# Substitutions in an antibody Fv against an ATPase

The target was an ATPase, possibly a single domain of it: MTKVAVLGEPIRTAGYGLAGITLLAATTAEEVRRQWRELPADVGIVLLTPAAAEALGPLDISQVLTVVLPP

The starting antibody Fv, with each chain numbered sequentially: VH: EVQLVQSGAEVKKPGESLKISCKGSGYTFEIPTMGWVRQMPGKGLEWMGDINPKYNIIYYSEKFKVQVTISADKSISTAYLQWSSLKASDTAMYYCARLPGGRNPDDDYWGQGTLVTVSS VL: DIVMTQTPLSLSVTPGQPASISCRSSQSLDDSDGNKYLHWYLQKPGQSPQLLIYEASNRFEGVPDRFSGSGSGTDFTLKISRVEAEDVGVYYCMQDDPDSFTFGQGTKVEIK

The two are predicted to dock like this:
């Protein structure tokens, strides 16, 4: 079973938990990169806050789909 | 019981290729990240890189990024470290290891090491 | 790149006496929640490394309580309250940063 996760600052991501989305809380660029490095094994789609997307930069990965949330 | 079993010692000449292996058992191989650590004779430990086998997410130390290739074959629970052209300076002990991470902060499993000797 | 510096690089200790090893990083190893991404290893002669302390102060399963870790930011310390013969080997600190791991140079501990 493939899950959806949201990665980014808690103020932007907290509500997604009610929709059954895995919350990957990260406030700083370093925390974003740590969450990404340790992405849970059952995640197939990652929603990124704009700040999280900026912290990760370009990604070249085919095993996980990323989507950047609107501002 | 978790075990990491590495391929046997290698004696090679400069310019030859080499692929060494690390087979994990006793756990779901693809879930934890597998790292590679070098120890040159009489020297300290150096992290070379690691692989998340589930997502094929690979990180390299900048020192080793163009010198080695890290890969895994999930179907046989095996991680690999390979060189396309060995140098005498590649003579070292190479360990595979599961190292601490945020989700597994006390992860600690090491292979027995693979001694690689590169000499004329 | 994060630089990890251990002092001393070599330590000769009378059995039963304390030992202290310092590890300094070129940048903070704390995150915003206060987690400390610094670990300590021991490599006994002829063996693979083994974890002693994770996240600065937590003893790994089975590690005797004579081993303790402390510190934050850029300065970390491993202490052995009473060194025993089985504690001989090389001690390494290791940082766990999002993009890499880095070991210190090692501290060789011997019994005199």
């Amino acid at each position: 079973m493939t899950k959806v996760a949201v990665l980014g600052e808690p103020i932007r991501t907290a509500g997604y938990g009610l929709a059954g989305i895995t919350l990957l809380a990260a406030t700083t660029a370093e925390e974003v990169r740590r969450q990404w490095r340790e992405l849970p094994a059952d995640v197939g789609i990652v929603l990124l806050t704009p700040a999280a997307a900026e912290a990760l930069g370009p990604l070249d990965i085919s095993q996980v789909l990323t989507v950047v949330l609107p501002p | 019981e978790v075990q990491l079993v590495q391929s046997g010692a290698e004696v090679k000449k400069p310019g030859e290729s080499l692929k060494i292996s690390c087979k994990g058992s006793g756990y779901t191989f693809e879930i934890p990240t597998m790292g590679w650590v070098r120890q040159m004779p009489g020297k300290g430990l150096e992290w070379m890189g690691d692989i998340n086998p589930k997502y094929n997410i690979i990180y390299y130390s900048e020192k080793f990024k163009v010198q080695v290739t890290i890969s895994a074959d999930k179907s046989i629970s095996t991680a690999y470290l390979q060189w396309s052209s060995l140098k005498a300076s590649d003579t070292a002990m190479y360990y595979c290891a599961r190292l601490p991470g945020g989700r597994n902060p006390d992860d600690d499993y090491w292979g027995q090491g693979t001694l690689v000797t590169v000499s004329s | 790149d994060i630089v990890m510096t251990q002092t001393p690089l070599s330590l000769s200790v009378t059995p039963g006496q304390p030992a202290s090893i310092s590890c300094r990083s070129s940048q903070s190893l704390d995150d915003s929640d206060g987690n400390k991404y610094l670990h300590w290893y021991l490599q006994k002669p002829g063996q693979s490394p083994q974890l002693l302390i994770y996240e600065a102060s937590n003893r790994f399963e089975g590690v005797p309580d004579r081993f303790s870790g402390s510190g934050s930011g850029t300065d970390f310390t491993l202490k052995i309250s009473r060194v025993e013969a089985e504690d001989v080997g090389v001690y390494y600190c290791m940082q766990d940063d999002p993009d890499s791991f880095t070991f210190g140079q090692g501290t060789k501990v011997e019994i005199k």

All structures here were computed, so every effect on binding is a prediction rather than a measurement.

1. The first mutant was heavy-chain G102K in CDR-H3, where the glycine's backbone hydrogen-bonded to target E38. With this substitution, the binder's affinity was predicted to rise. The lysine kept that bond and packed against target R34. Nearby, heavy-chain N52 gained hydrogen bonds to the target backbone and the heavy-chain P100 backbone bonded to target R34, though a few other contacts fell away. The long side chain probably helped by covering surface that glycine could not reach. This became the best design so far.

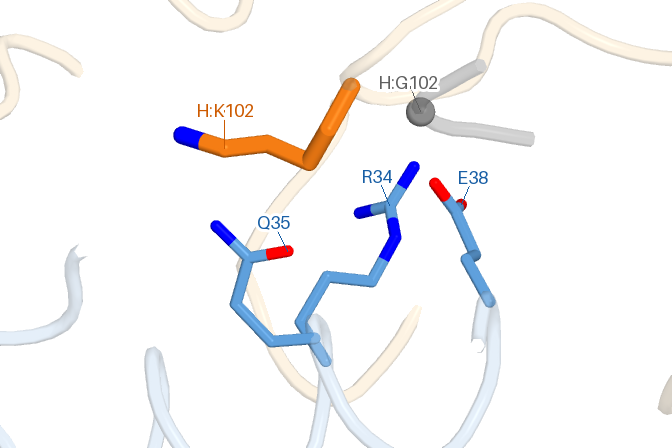
Heavy-chain G102K, with the old residue in gray, the new side chain in orange, and target R34, Q35 and E38 in blue. Dashes in these pictures mark polar contacts in a single prediction; some don't hold up in repeat predictions, and the text doesn't count them.

2. Next door, heavy-chain G101Y replaced a glycine that only grazed target R34 and E38. Introducing it was predicted to lower binding. The tyrosine lay against target R37 and E38, but hydrogen bonds from heavy-chain N52 to target R37 and from heavy-chain P100 to target R34 disappeared. Fitting in a ring may have cost the loop more than the added contact repaid. The glycine stayed.

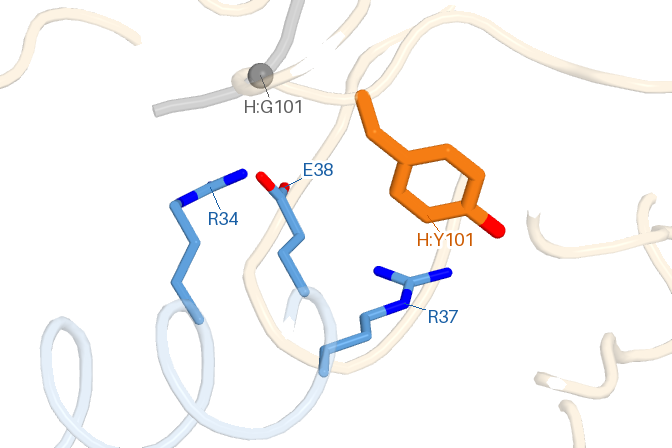
Heavy-chain G101Y with target R34, R37 and E38.

3. Heavy-chain Y55M changed a CDR-H2 tyrosine that rested against target L39, P40, A41 and V64 and hydrogen-bonded to the target backbone at P40, A41 and V43. The predicted verdict was a loss. Methionine still reached target L39 and V64 but made none of those bonds. This patch seemed to suit a residue that offered both a hydrophobic ring and a hydroxyl for the exposed backbone, and the tyrosine was retained.

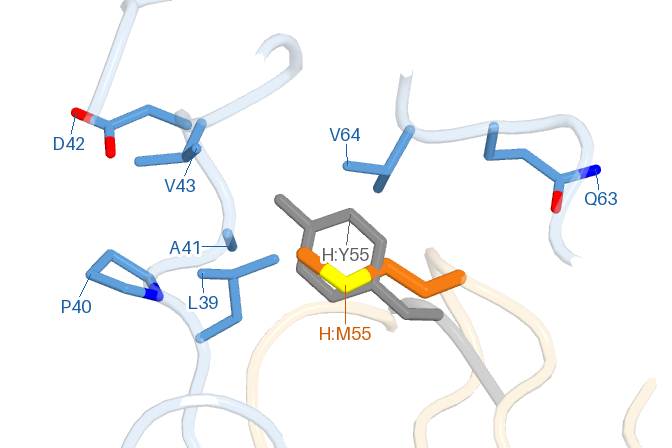
Heavy-chain Y55M with target L39 through V43, Q63 and V64.

4. Heavy-chain K54H, also in CDR-H2, replaced a lysine that leaned on target A41. With histidine there, affinity was expected to hold about steady. The new residue kept the contact and added a hydrogen bond to the backbone of target A41. However, heavy-chain Y55 lost its own bond to that backbone, and heavy-chain N52 lost its bonds to target R37 and L39. Gains and losses may have cancelled, and the best design so far was unchanged.

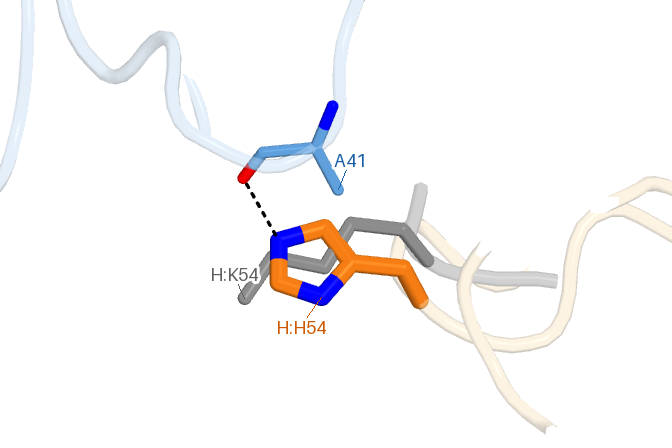
Heavy-chain K54H beside target A41.

5. In CDR-L3, light-chain D96G removed an aspartate that packed against target R34 and formed a salt bridge with it. Introducing the glycine weakened predicted binding. Only a hydrogen bond from its backbone to target R34 now linked this position to the target. Losing the side chain altogether may have left the arginine less well supported or made the loop too flexible. The substitution was dropped.

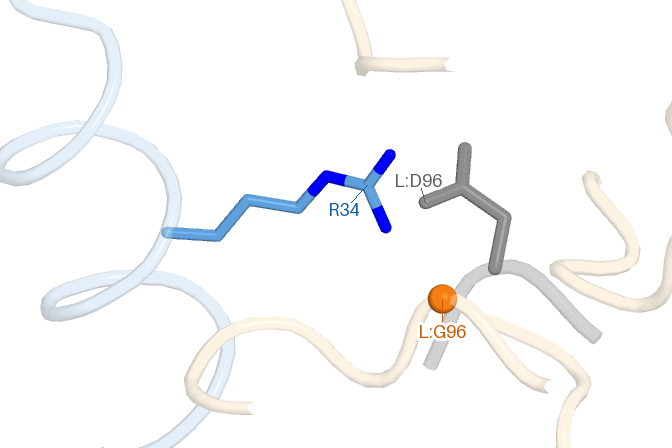
Light-chain D96G beside target R34.

6. Light-chain S32D altered a CDR-L1 serine that lightly brushed target T27 and E31. The computed verdict was neutral. The aspartate made no lasting contact with the target, and the rest of the interface was undisturbed. At this peripheral position, the new negative charge could probably stay clear of target E31. The serine was kept.

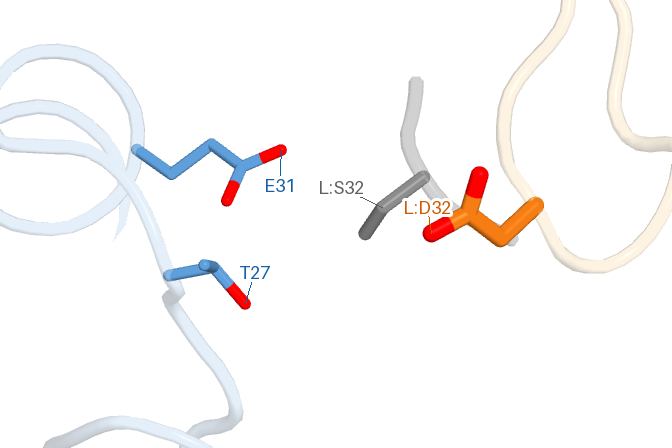
Light-chain S32D with target T27 and E31.

7. Light-chain D96T replaced the CDR-L3 aspartate that lay against target R34 and paired with its charge. When the binder carried threonine here, its modelled affinity rose. Like glycine, threonine gave up the salt bridge and bonded to target R34 through its backbone, and in both mutants light-chain Y37 settled against that arginine. This time light-chain D31 also packed against target E31. The direct contacts did not explain the difference from glycine, but a branched side chain may have held the loop in a more useful shape. Light-chain D96T joined heavy-chain G102K in the best design so far.

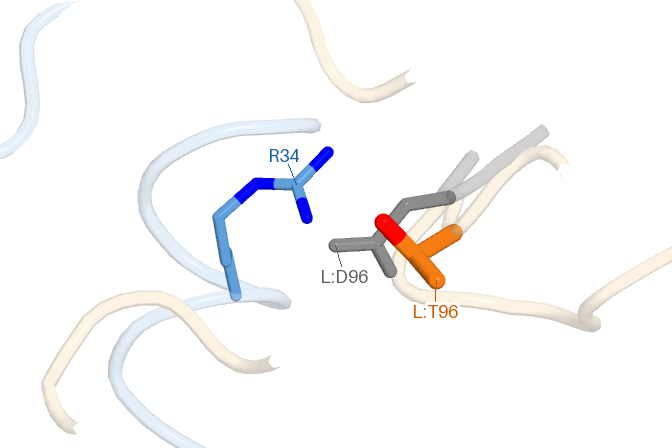
Light-chain D96T beside target R34, with the previous binder overlaid on the new pose.

8. Heavy-chain Y55M was tried on this updated design, where the tyrosine touched target L39, P40, A41 and V64 and bonded to the target backbone at P40 and V43. Introducing methionine was expected to reduce binding. It packed against target L39, A41 and V64 but formed no hydrogen bonds. Since no contacts changed elsewhere, the missing ring and hydroxyl were the likely cause. The tyrosine remained.

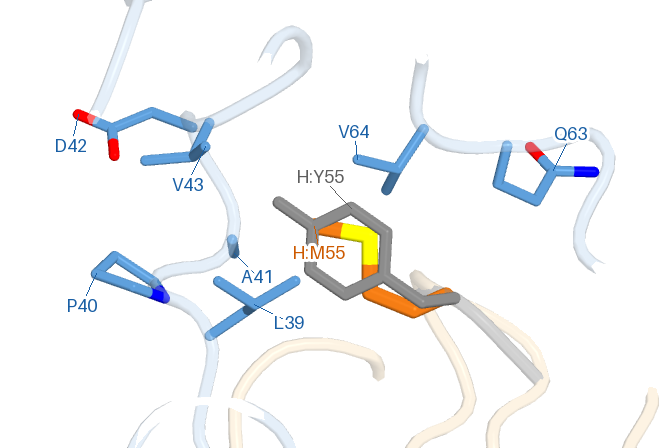
Heavy-chain Y55M among target L39 through V43, Q63 and V64.

9. Heavy-chain N52D changed a CDR-H2 asparagine that hydrogen-bonded to the backbone of target R37. The predicted verdict was a large loss. Aspartate held no stable contact, and heavy-chain K102 lost its packing against target Q35. Unlike asparagine, aspartate cannot donate a side-chain hydrogen bond to a backbone carbonyl. Yet mutant 4 had lost the same bond without a net penalty, so the greater problem may have been a negative charge near carbonyl oxygens. The mutant was discarded.

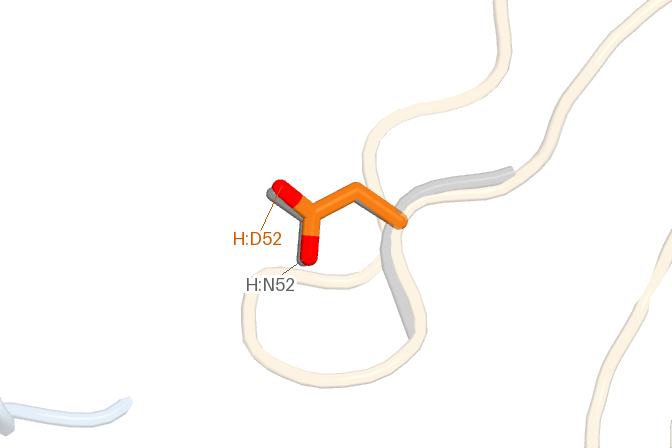
Heavy-chain N52D, with the previous binder overlaid on the new pose and no target residue near enough to draw.

10. Light-chain F101M swapped out a CDR-L3 phenylalanine that lay against target R37. With methionine in its place, affinity was predicted to fall sharply. The new side chain scarcely reached the arginine, while other contacts held. A flat, rigid ring probably gave target R37 a surface that a flexible chain could not, even though both are hydrophobic. The phenylalanine stayed.

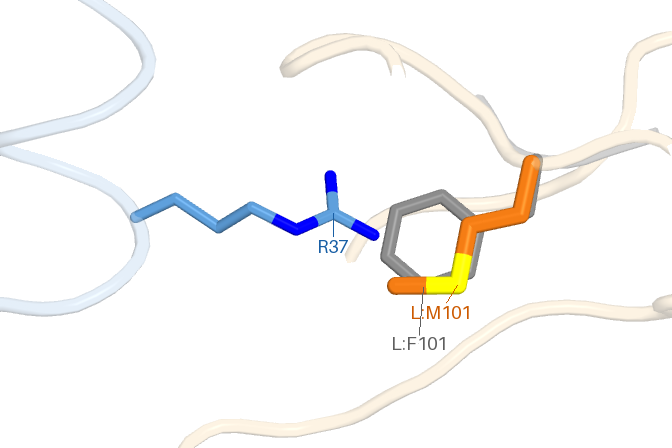
Light-chain F101M beside target R37.

11. Light-chain Y37H replaced the CDR-L1 tyrosine that packed against target R34. Introducing it greatly lowered computed binding. Histidine made no persistent contact, and light-chain D31 lost touch with target E31. The smaller, more polar ring was probably a poor partner for the arginine, suggesting that being aromatic was not enough here. The substitution was not kept.

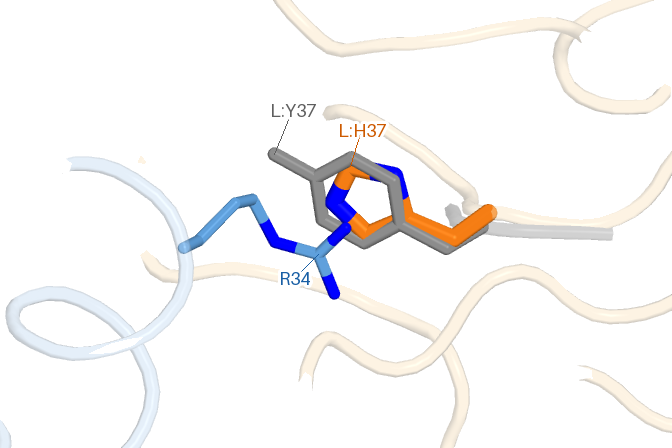
Light-chain Y37H beside target R34.

12. Heavy-chain K54H returned, now alongside light-chain D96T, with the lysine still resting on target A41. The modelled verdict was a gain. Histidine again packed against target A41 and bonded to its backbone, but the only contact lost elsewhere was the bond from heavy-chain N52 to target R37. The other bonds given up in mutant 4 were already absent, so the same addition may have come at a lower price. This mutant became the best design so far.

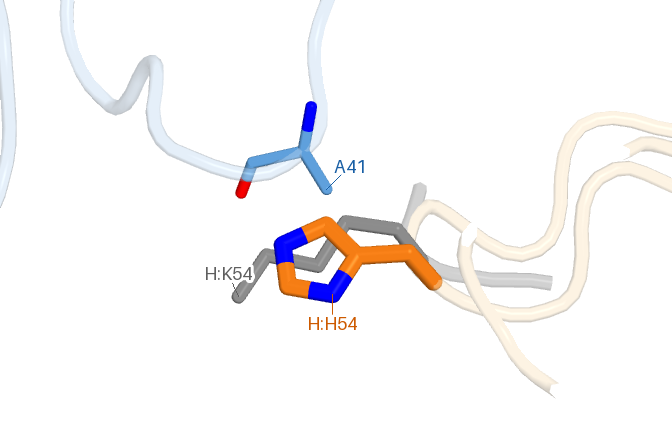
Heavy-chain K54H with target A41.

13. Heavy-chain Y59T shortened a CDR-H2 tyrosine that sat against target R37. With threonine there, the binder's predicted affinity stayed about the same. The new residue only skimmed the arginine, but heavy-chain N52 regained its bond to the target R37 backbone and heavy-chain Y55 reached target Q63. Either these contacts compensated or the ring had contributed little. The tyrosine was carried forward.

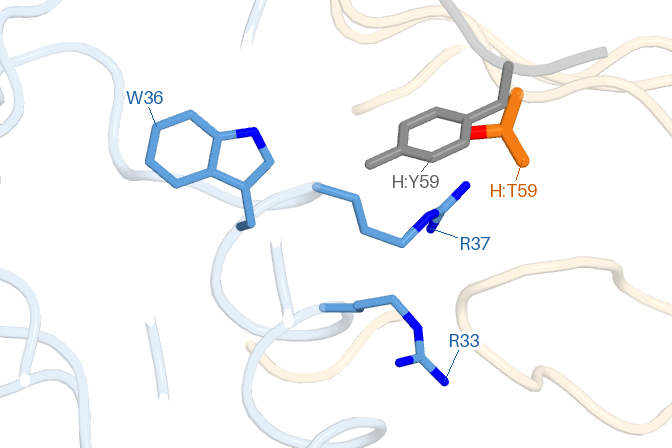
Heavy-chain Y59T with target R33, W36 and R37.

14. Heavy-chain Y55M was then tried next to the new heavy-chain H54. The tyrosine still contacted target L39, P40, A41 and V64 and bonded to the target backbone at P40 and V43. Introducing methionine was predicted to weaken binding. It found a hydrophobic patch formed by target W36, L39, I61 and V64, and heavy-chain I57 also reached target W36. That packing apparently could not make up for the tyrosine's fit and hydrogen bonds, and the substitution was set aside.

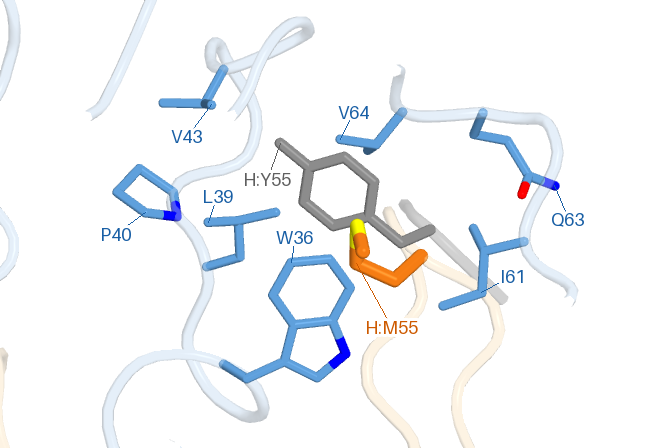
Heavy-chain Y55M with target W36, L39, P40, V43, I61, Q63 and V64.

15. Light-chain Y37D put an acidic residue in place of the CDR-L1 tyrosine lying against target R34. The computed verdict was a severe loss. Despite its opposite charge, aspartate formed no salt bridge with the arginine, nor any other stable target contact. Heavy-chain K102 now had its positive charge close to that of target R34, and light-chain D31 lost contact with target E31. As with histidine, the likely problem was losing the tyrosine's reach and broad face. The tyrosine stayed.

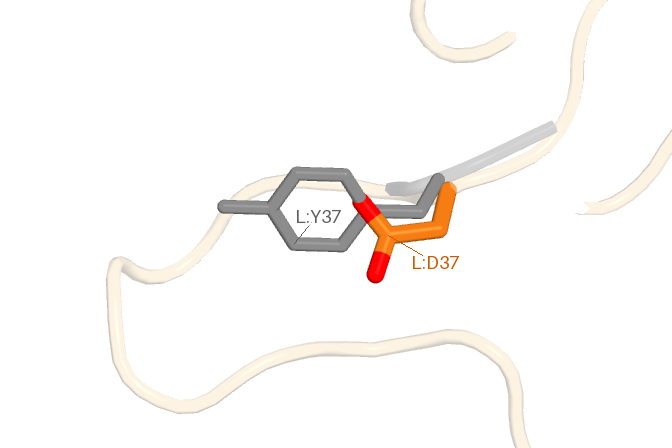
Light-chain Y37D, with the previous binder overlaid on the new pose and no target residue close enough to show.

16. Light-chain S100Y enlarged a CDR-L3 serine that made only glancing contact with target R37. Introducing tyrosine lowered the expected binding. It too hardly touched the arginine, and nothing changed elsewhere, so the contacts did not explain the result. The serine was retained.

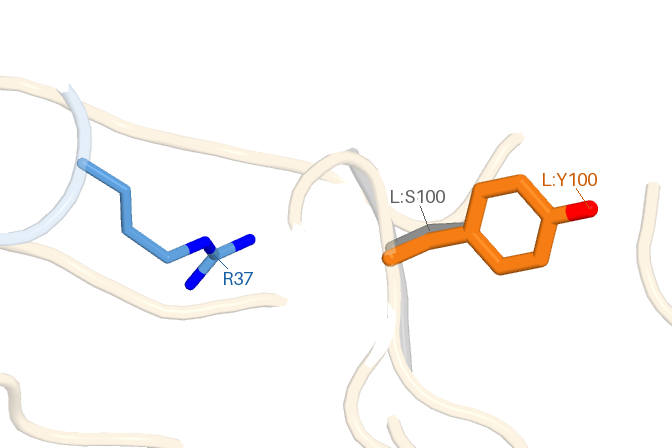
Light-chain S100Y beside target R37.

The best design overall was mutant 12, which combined heavy-chain K54H/G102K with light-chain D96T. It was predicted to bind far better than the starting antibody, with moderate confidence in the modelled interface.

Its sequence was: VH: EVQLVQSGAEVKKPGESLKISCKGSGYTFEIPTMGWVRQMPGKGLEWMGDINPHYNIIYYSEKFKVQVTISADKSISTAYLQWSSLKASDTAMYYCARLPGKRNPDDDYWGQGTLVTVSS VL: DIVMTQTPLSLSVTPGQPASISCRSSQSLDDSDGNKYLHWYLQKPGQSPQLLIYEASNRFEGVPDRFSGSGSGTDFTLKISRVEAEDVGVYYCMQTDPDSFTFGQGTKVEIK

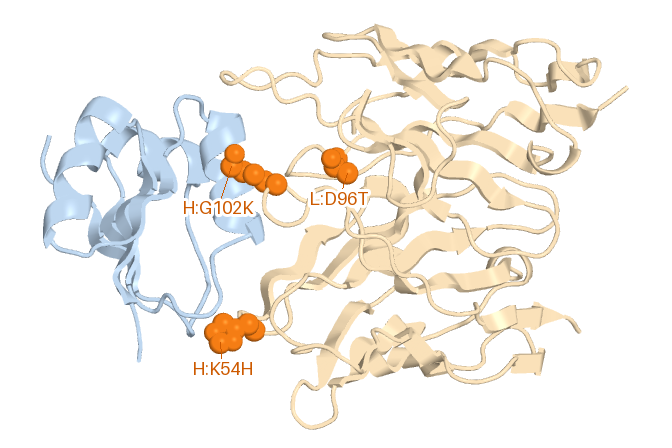
The final complex, with the target in pale blue, the binder in pale orange, and side chains that differ from the start as orange spheres.

Against this target, the predictions favored large aromatic side chains on two helical arginines: light-chain Y37 against target R34 and light-chain F101 against target R37. Heavy-chain Y59 also touched target R37, but it tolerated a change to threonine. Salt bridges from heavy-chain D50 to target R37 and from light-chain D99 to target R33 were part of the final interface, though no substitution tested them.

Along the target loop from L39 to V43, the predictions favored residues that could both pack and hydrogen-bond to the backbone. Tyrosine at heavy-chain 55 beat methionine in every setting, while histidine at heavy-chain 54 helped only once light-chain D96T was present. Near target R34, the preferred residues were a long lysine at heavy-chain 102 and a small, branched threonine at light-chain 96, even at the cost of a salt bridge.

The predictions weighed most heavily against aspartate in place of heavy-chain N52, histidine or aspartate at light-chain 37, and methionine at light-chain 101. They also disfavored glycine at light-chain 96 and a bulky tyrosine in place of the small heavy-chain G101 or light-chain S100.